An arginine on a strand of DNA helicase II from Polyangiaceae marks the target site: all three complementarity-determining regions (CDRs) of the starting nanobody reach it, and a nearby helix provides further surface. All structures here are computed, and each outcome reflects a prediction about the interface, not a measurement of affinity.

Target sequence: MLRYANGWDPLRDPAPPKPAETAAEQKERAWKEALAGRMDEKAAPYRTTARFAPGDLVDHTKFGRGLVRRVDGAKIEVIFKDGARLLAHAMPG

Starting nanobody: QLQLVESGGGLVQAGGSMRLSCAASRNIRLDIVGWHRQAPGKQRELVAKIFLGLTDYADSVKGRFTISRDNTKNTVYLQMNSLKVEDTAVYYCAAEPFGTTNLYWGQGTQVTVSS

Predicted structure:
């Protein structure tokens, strides 16, 4: 009779719980909700010299499509699939 | 403007449960909404917040309190279980509207947990 190397025994140990939704899956679901109804809209390419406002869609070469949630001076908070990020905007060119 | 109205507070025995409601005057889907509390003589503290289904909790309430949102009713809830006397406080709903860093506050609702 074979046993697992760590001494774990499925006949005596409780079954492991189903995996909870991961942090990445939660962020993706939030991102989809933020973009709901806007998937077909045109987004502006991200550049540090471009000016953005809350509600703008941006396309970032690394992070993909995001929604600008707020503007804080020279920074914007953008919701991307893998999480929110602070990015520069409206920099002198 | 955003208006927030709390309800559901009252007196409850330790070990009991209570649900607070925060009704917003408009859609809050893209807003950050949270519950704060202030016990007598103490500073107001964040209890829980929710944004697009992402939740965060103070360590003192993890596993006992659950924040949730019903977007069809523009309402955020705080389910409080296993209540302790130290949970006694005025509970305030607060929201950070989309596009701003300002907080809007409700008037608060008293929760009293008796031993």
């Amino acid at each position: 009779m074979l046993r697992y190397a760590n001494g774990w025994d499925p006949l005596r140990d409780p079954a492991p719980p189903k995996p909870a939704e991961t942090a990445a899956e939660q962020k993706e679901r939030a991102w989809k909700e933020a973009l709901a109804g806007r998937m077909d809209e045109k987004a502006a390419p991200y550049r540090t010299t471009a000016r953005f406002a809350p509600g703008d869609l941006v396309d970032h070469t690394k992070f993909g499509r995001g929604l600008v949630r707020r503007v804080d001076g020279a920074k914007i908070e953008v919701i991307f699939k893998d999480g929110a990020r602070l990015l520069a905007h409206a920099m002198p060119g | 403007q955003l208006q927030l109205v709390e309800s559901g507070g009252g007196l409850v025995q330790a070990g009991g449960s209570m649900r607070l409601s925060c009704a917003a005057s408009r859609n809050i889907r893209l807003d950050i909404v949270g519950w704060h509390r202030q016990a007598p003589g103490k500073q107001r503290e964040l209890v829980a917040k929710i944004f697009l289904g992402l939740t965060d909790y103070a360590d003192s309430v993890k596993g006992r309190f659950t924040i949730s949102r019903d977007n069809t009713k523009n309402t955020v809830y705080l389910q409080m279980n296993s209540l302790k006397v130290e949970d006694t406080a005025v509970y305030y709903c607060a929201a950070e509207p989309f596009g701003t860093t300002n907080l809007y506050w409700g008037q608060g609702t008293q929760v009293t947990v008796s031993s």

Each mutant is made from and compared with the parent, the best design up to that point. All substitutions are in the binder.

## Mutant 1

In CDR1, p.Leu30Val shortens a leucine resting on target Ala34, and p.Ile32Gln replaces an isoleucine lying against target Arg69. The pair is predicted to be strongly deleterious. No reliable binding geometry emerges; lost nonpolar contact may be responsible, but neither substitution can be singled out.

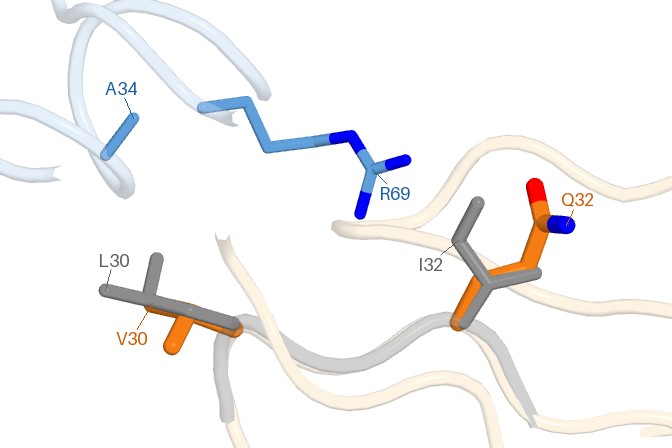
Substitutions p.Leu30Val and p.Ile32Gln are overlaid on the parent pose near target Ala34 and Arg69, with old side chains gray, new ones orange and target residues blue. These views use one predicted model apiece and draw its polar contacts as dashes; the text goes by what most predictions agree on, which may be fewer bonds.

## Mutant 2

The single substitution p.Ile32Asp puts an acid in place of the isoleucine against target Arg69. It is predicted to be beneficial, and this mutant becomes the parent. The binder repositions, with Asp32 only grazing that arginine. A negative charge may suit the basic surroundings, although Asp32 forms no salt bridge.

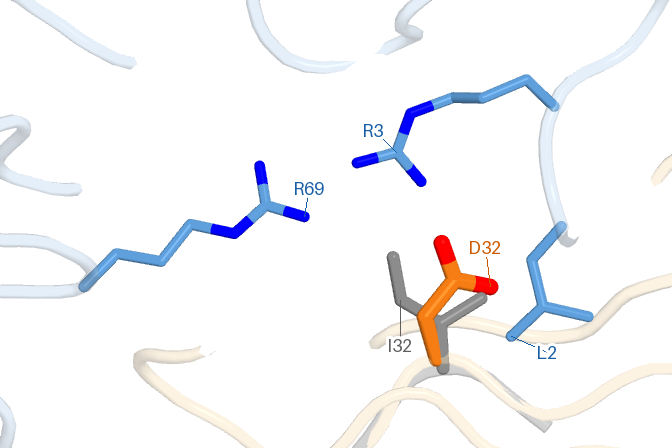
The old binder is overlaid on the p.Ile32Asp pose, with target Leu2, Arg3 and Arg69.

## Mutant 3

Here p.Leu52Val alters a CDR2 leucine nestled against target Ala30, Glu33 and Ala34, while p.Glu96Asp alters a CDR3 glutamate salt-bridged to target Arg70. Together they are predicted to be strongly deleterious. The binder cannot be placed with confidence. Both side chains keep their chemical class but shorten, suggesting that reach matters at one or both positions.

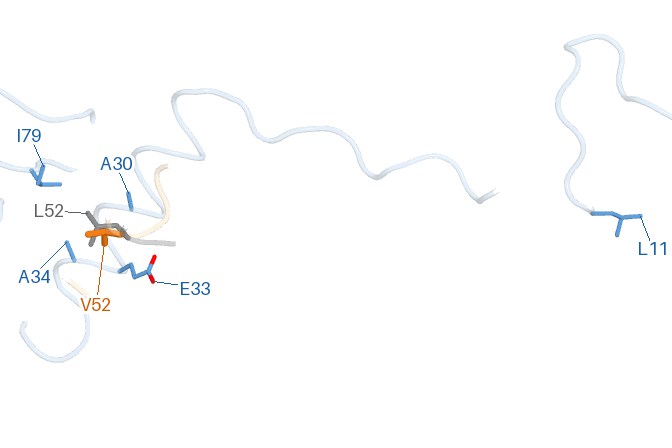
Substitution p.Leu52Val is shown with target Leu11, Ala30, Glu33, Ala34 and Ile79.

## Mutant 4

Substitution p.Arg29Met removes a CDR1 arginine that lies along target Glu33 and hydrogen-bonds to its backbone. In CDR2, p.Gly53Asp replaces a glycine whose backbone bonds to target Arg29. The predicted effect is severely deleterious, leaving no dependable pose. Methionine's side chain cannot donate that hydrogen bond, and aspartate might crowd the helix.

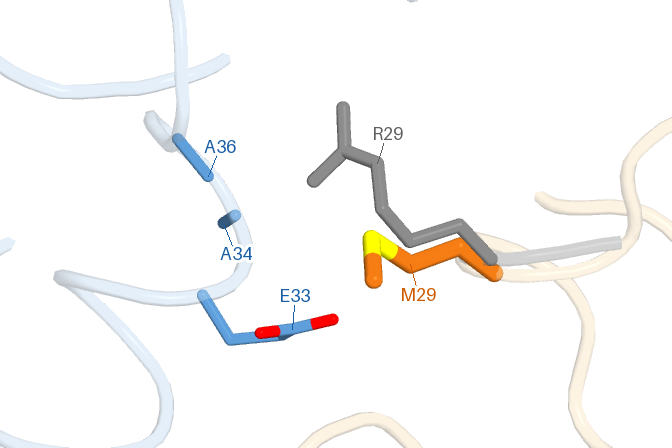
Substitution p.Arg29Met is overlaid on the parent pose beside target Glu33, Ala34 and Ala36.

## Mutant 5

In CDR2, p.Phe51Leu removes a ring touching target Arg69, and p.Gly53Ala adds a methyl group where the backbone bonds to target Arg29. This combination is predicted to be strongly deleterious. In a shifted pose, Leu51 retains the arginine contact, while Ala53 meets target Arg29 and Ala30 and bonds instead to Glu33. Binder Glu96 gains a backbone bond to target Arg69, but binder Arg29 and Phe98 lose their packing against target Glu33 and Leu67, respectively. These losses may outweigh the gains.

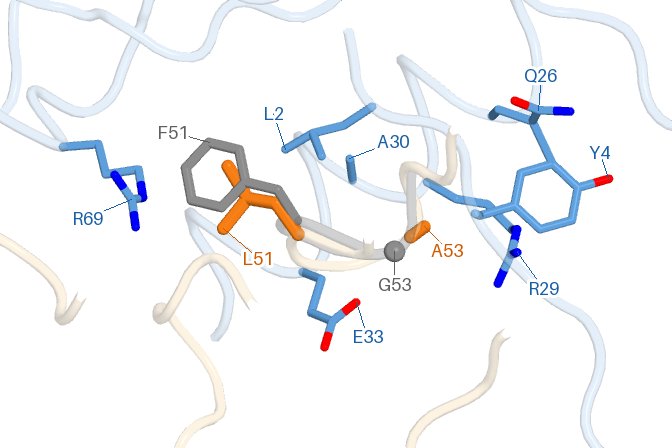
The old binder is overlaid on the pose carrying p.Phe51Leu and p.Gly53Ala, with target Arg29, Ala30, Glu33 and Arg69.

## Mutant 6

With p.Arg29Gly, CDR1 gives up a side chain bonded to target Glu33; p.Leu52Phe enlarges the leucine against target Ala30, Glu33 and Ala34. The result is predicted to be strongly deleterious. No convincing pose remains, perhaps because an anchor is missing, the ring fits the helix poorly, or both.

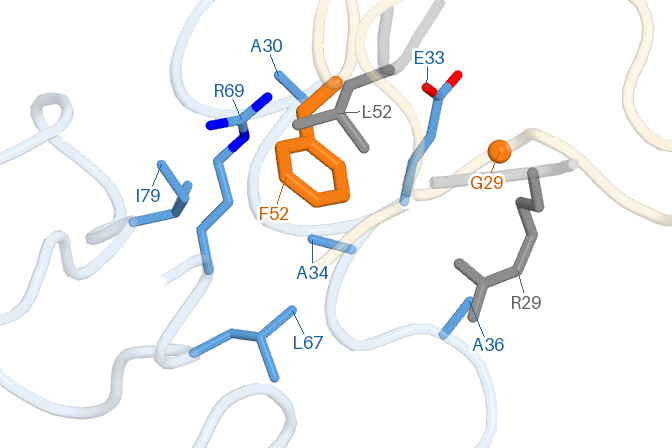
Substitutions p.Arg29Gly and p.Leu52Phe appear with target Ala30, Glu33, Ala34 and Ile79.

## Mutant 7

Two CDR2 positions become more polar: p.Phe51Lys at the contact with target Arg69, and p.Leu54Thr at the contact with target Gln26 and Ala30. A strongly deleterious effect is predicted, and the binder's placement becomes uncertain. Lysine could repel the arginine, while threonine offers less nonpolar surface.

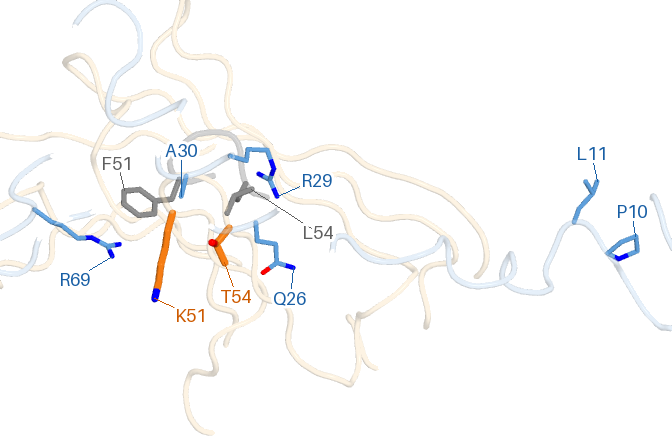
Substitutions p.Phe51Lys and p.Leu54Thr appear with target Pro10, Leu11, Gln26, Ala30 and Arg69.

## Mutant 8

Substitution p.Asp56Asn neutralizes a CDR2 residue with no lasting target contact, and p.Thr101Arg lengthens a CDR3 residue that just brushes target Arg70. The pair is predicted to be beneficial, and both are carried forward in the new parent. As the pose adjusts, Asn56 settles against target Trp8 and Ala15, and Arg101 forms a salt bridge with target Asp72 despite the nearby positive charge of Arg70. Either new interaction could account for the gain.

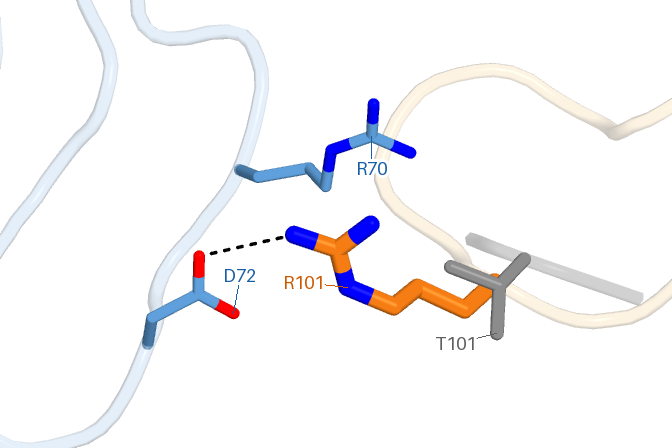
Substitution p.Thr101Arg is shown with target Arg70 and Asp72.

## Mutant 9

This mutant combines p.Gly53Ala, at the backbone bond to target Arg29, with p.Asn56Ser, at the contact with target Trp8 and Ala15. It is predicted to be deleterious. The binder moves: Ala53 leans on target Arg29 and Ala30 without that bond, Ser56 has no stable partner, and binder Arg29 no longer lies along target Glu33. The added methyl group may displace CDR2.

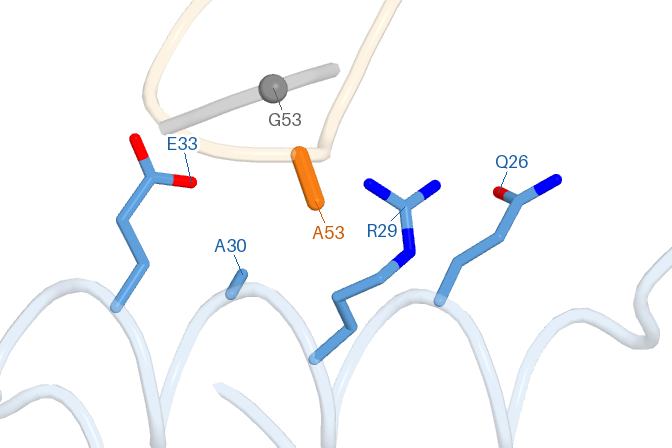
Substitution p.Gly53Ala is shown with target Gln26, Arg29, Ala30 and Glu33.

## Mutant 10

Again p.Gly53Ala replaces the glycine bonded to target Arg29, now with p.Asn56Asp reverting the residue against target Trp8 and Ala15. The prediction is deleterious. In the altered pose, Ala53 touches target Arg29 and Ala30 and makes a backbone bond to Glu33, but Asp56 disengages and binder Arg29 loses its packing against that glutamate. All three Ala53 mutants share this last loss, suggesting a common disturbance.

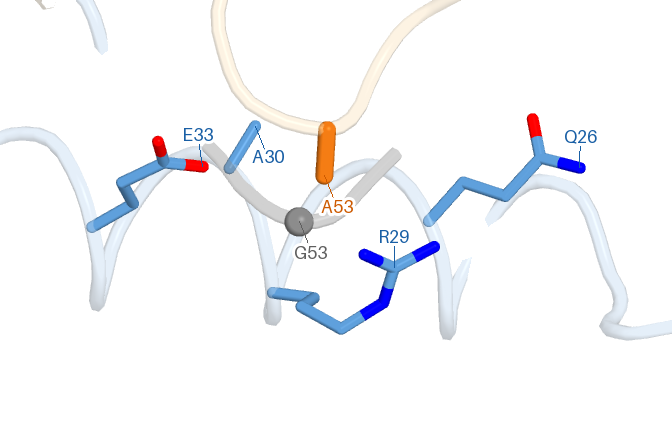
Target Gln26, Arg29, Ala30 and Glu33 are drawn around p.Gly53Ala.

## Mutant 11

In CDR1, p.Asp32Trp puts a bulky ring where aspartate lightly contacts target Pro10 and Arg69. The substitution is predicted to be strongly deleterious. No trustworthy pose results; crowding, loss of the negative charge, or both could be the cause.

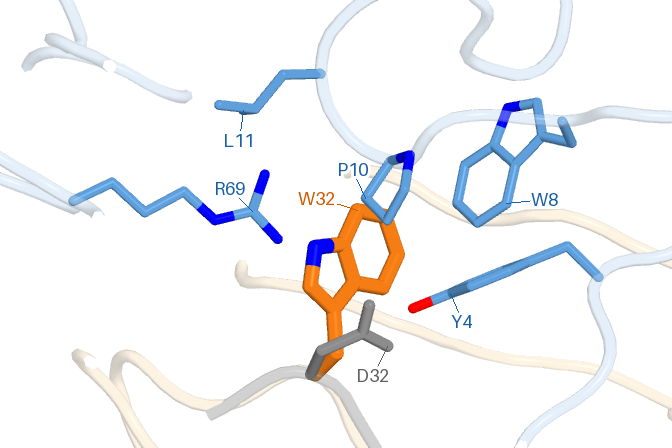
Substitution p.Asp32Trp is overlaid on the parent pose near target Trp8, Pro10, Leu11 and Arg69.

## Mutant 12

On its own, p.Phe51Leu replaces a ring that now rests against target Pro10, Leu11 and Arg69. It is predicted to be neutral, so the parent stands. Leu51 keeps the first two contacts, apparently enough nonpolar packing. This points toward p.Gly53Ala as the liability in mutant 5, although the parents differ.

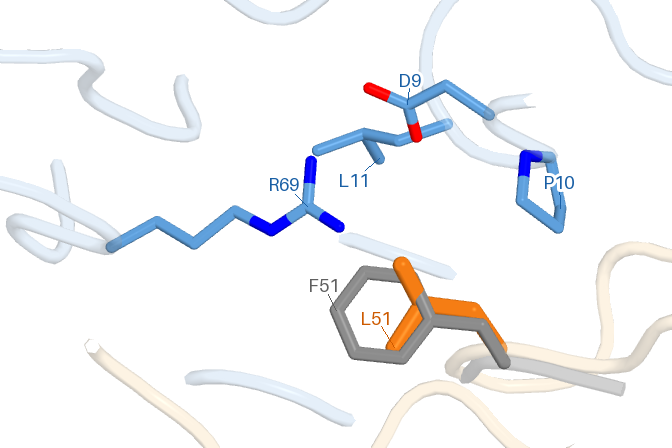
Substitution p.Phe51Leu is shown with target Asp9, Pro10, Leu11 and Arg69.

## Mutant 13

Substitution p.Leu54Lys changes a CDR2 leucine contacting target Pro14, Gln26 and Ala30; p.Thr55Asp changes its neighbor, which shares a backbone hydrogen bond with target Ala15. Jointly they are predicted to be strongly deleterious. The pose shifts and neither new residue stays in contact, though binder Glu96 gains a salt bridge to target Arg69. Charged side chains probably suit this largely nonpolar patch poorly.

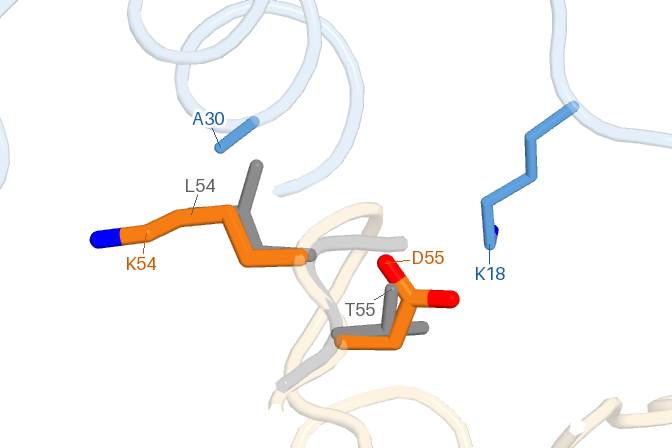
The old binder is overlaid on the pose carrying p.Leu54Lys and p.Thr55Asp, with target Lys18 and Ala30.

## Mutant 14

Alone, p.Asn56Ser shortens the residue against target Trp8 and Ala15. The change is predicted to be neutral and is not retained. Ser56 hydrogen-bonds to the backbone of target Asp13, and binder Ala58 reaches target Trp8, plausibly compensating. Mutant 9 differs only by p.Gly53Ala, which implicates the alanine in its decline.

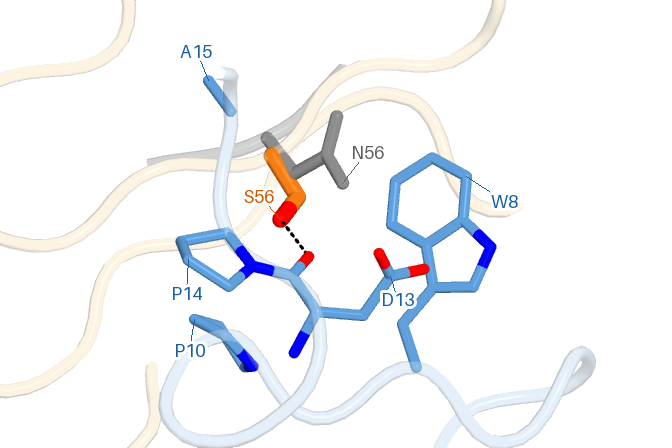
Substitution p.Asn56Ser appears with target Trp8, Pro10, Asp13, Pro14 and Ala15.

## Mutant 15

In CDR3, p.Leu103Met exchanges a residue lacking any persistent target contact. The predicted effect is neutral, leaving the parent unchanged. Met103 is likewise unengaged, which may explain the tolerance, though the pose moves and binder Asn71 loses its hydrogen bond to target Glu33.

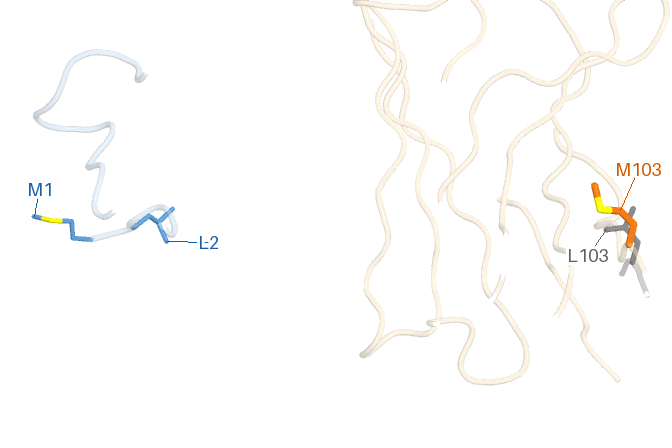
Substitution p.Leu103Met is shown with target Met1 and Leu2.

## Mutant 16

In CDR2, p.Asn56Met replaces the asparagine against target Trp8 and Ala15, and p.Tyr57Val replaces a tyrosine with no regular target partner. The pair is predicted to be neutral and is not kept. In a shifted pose, Met56 touches target Trp8, the Val57 backbone bonds to target Tyr4, and Glu96 pairs with target Arg69. Binder Asn71 loses its bond to target Glu33, so gains and losses may balance.

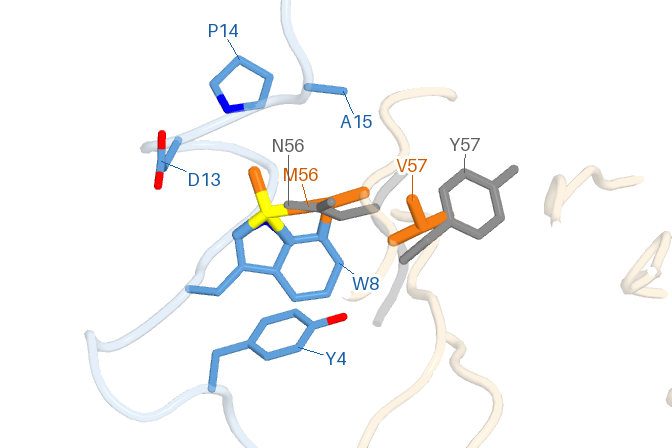
Substitutions p.Asn56Met and p.Tyr57Val appear with target Tyr4, Trp8 and Ala15.

## The final design

The best design is mutant 8, carrying p.Ile32Asp, p.Asp56Asn and p.Thr101Arg. It is predicted to be far better than the start, with moderate confidence in the modelled interface.

Final nanobody: QLQLVESGGGLVQAGGSMRLSCAASRNIRLDDVGWHRQAPGKQRELVAKIFLGLTNYADSVKGRFTISRDNTKNTVYLQMNSLKVEDTAVYYCAAEPFGTRNLYWGQGTQVTVSS

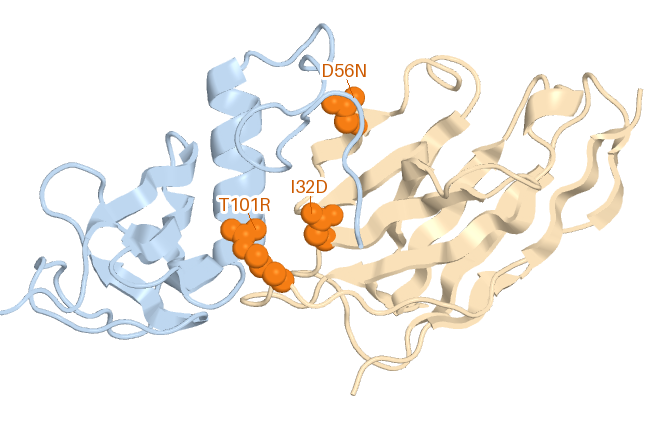
The final complex shows the target in pale blue, the binder in pale orange and the substituted side chains as orange spheres.

Along the target's helix and N-terminal loop, the predictions favor a hydrophobic CDR2: phenylalanine or leucine at binder position 51, leucines at 52 and 54, and glycine between them. Binder Thr55 adds a backbone bond to target Ala15, while position 56 accepts asparagine, serine or, alongside Val57, methionine. Target Glu33 is held by binder Arg29 and by the binder's framework Arg69 and Asn71, though the Asn71 bond appears dispensable.

Around the target's strands, they favor complementary charges: binder Asp32 near target Arg69, Glu96 paired with target Arg70, and Arg101, tested only together with Asn56, reaching target Asp72. Binder Phe98 supplies aromatic packing, and Gly99 a backbone bond to target Arg69.

The predictions most clearly disfavor tryptophan at binder position 32 and a side chain at 53. On the evidence of paired substitutions only, they also argue against replacing binder Arg29, shortening Leu30 or Glu96, resizing Leu52, and placing charges at 51, 54 or 55.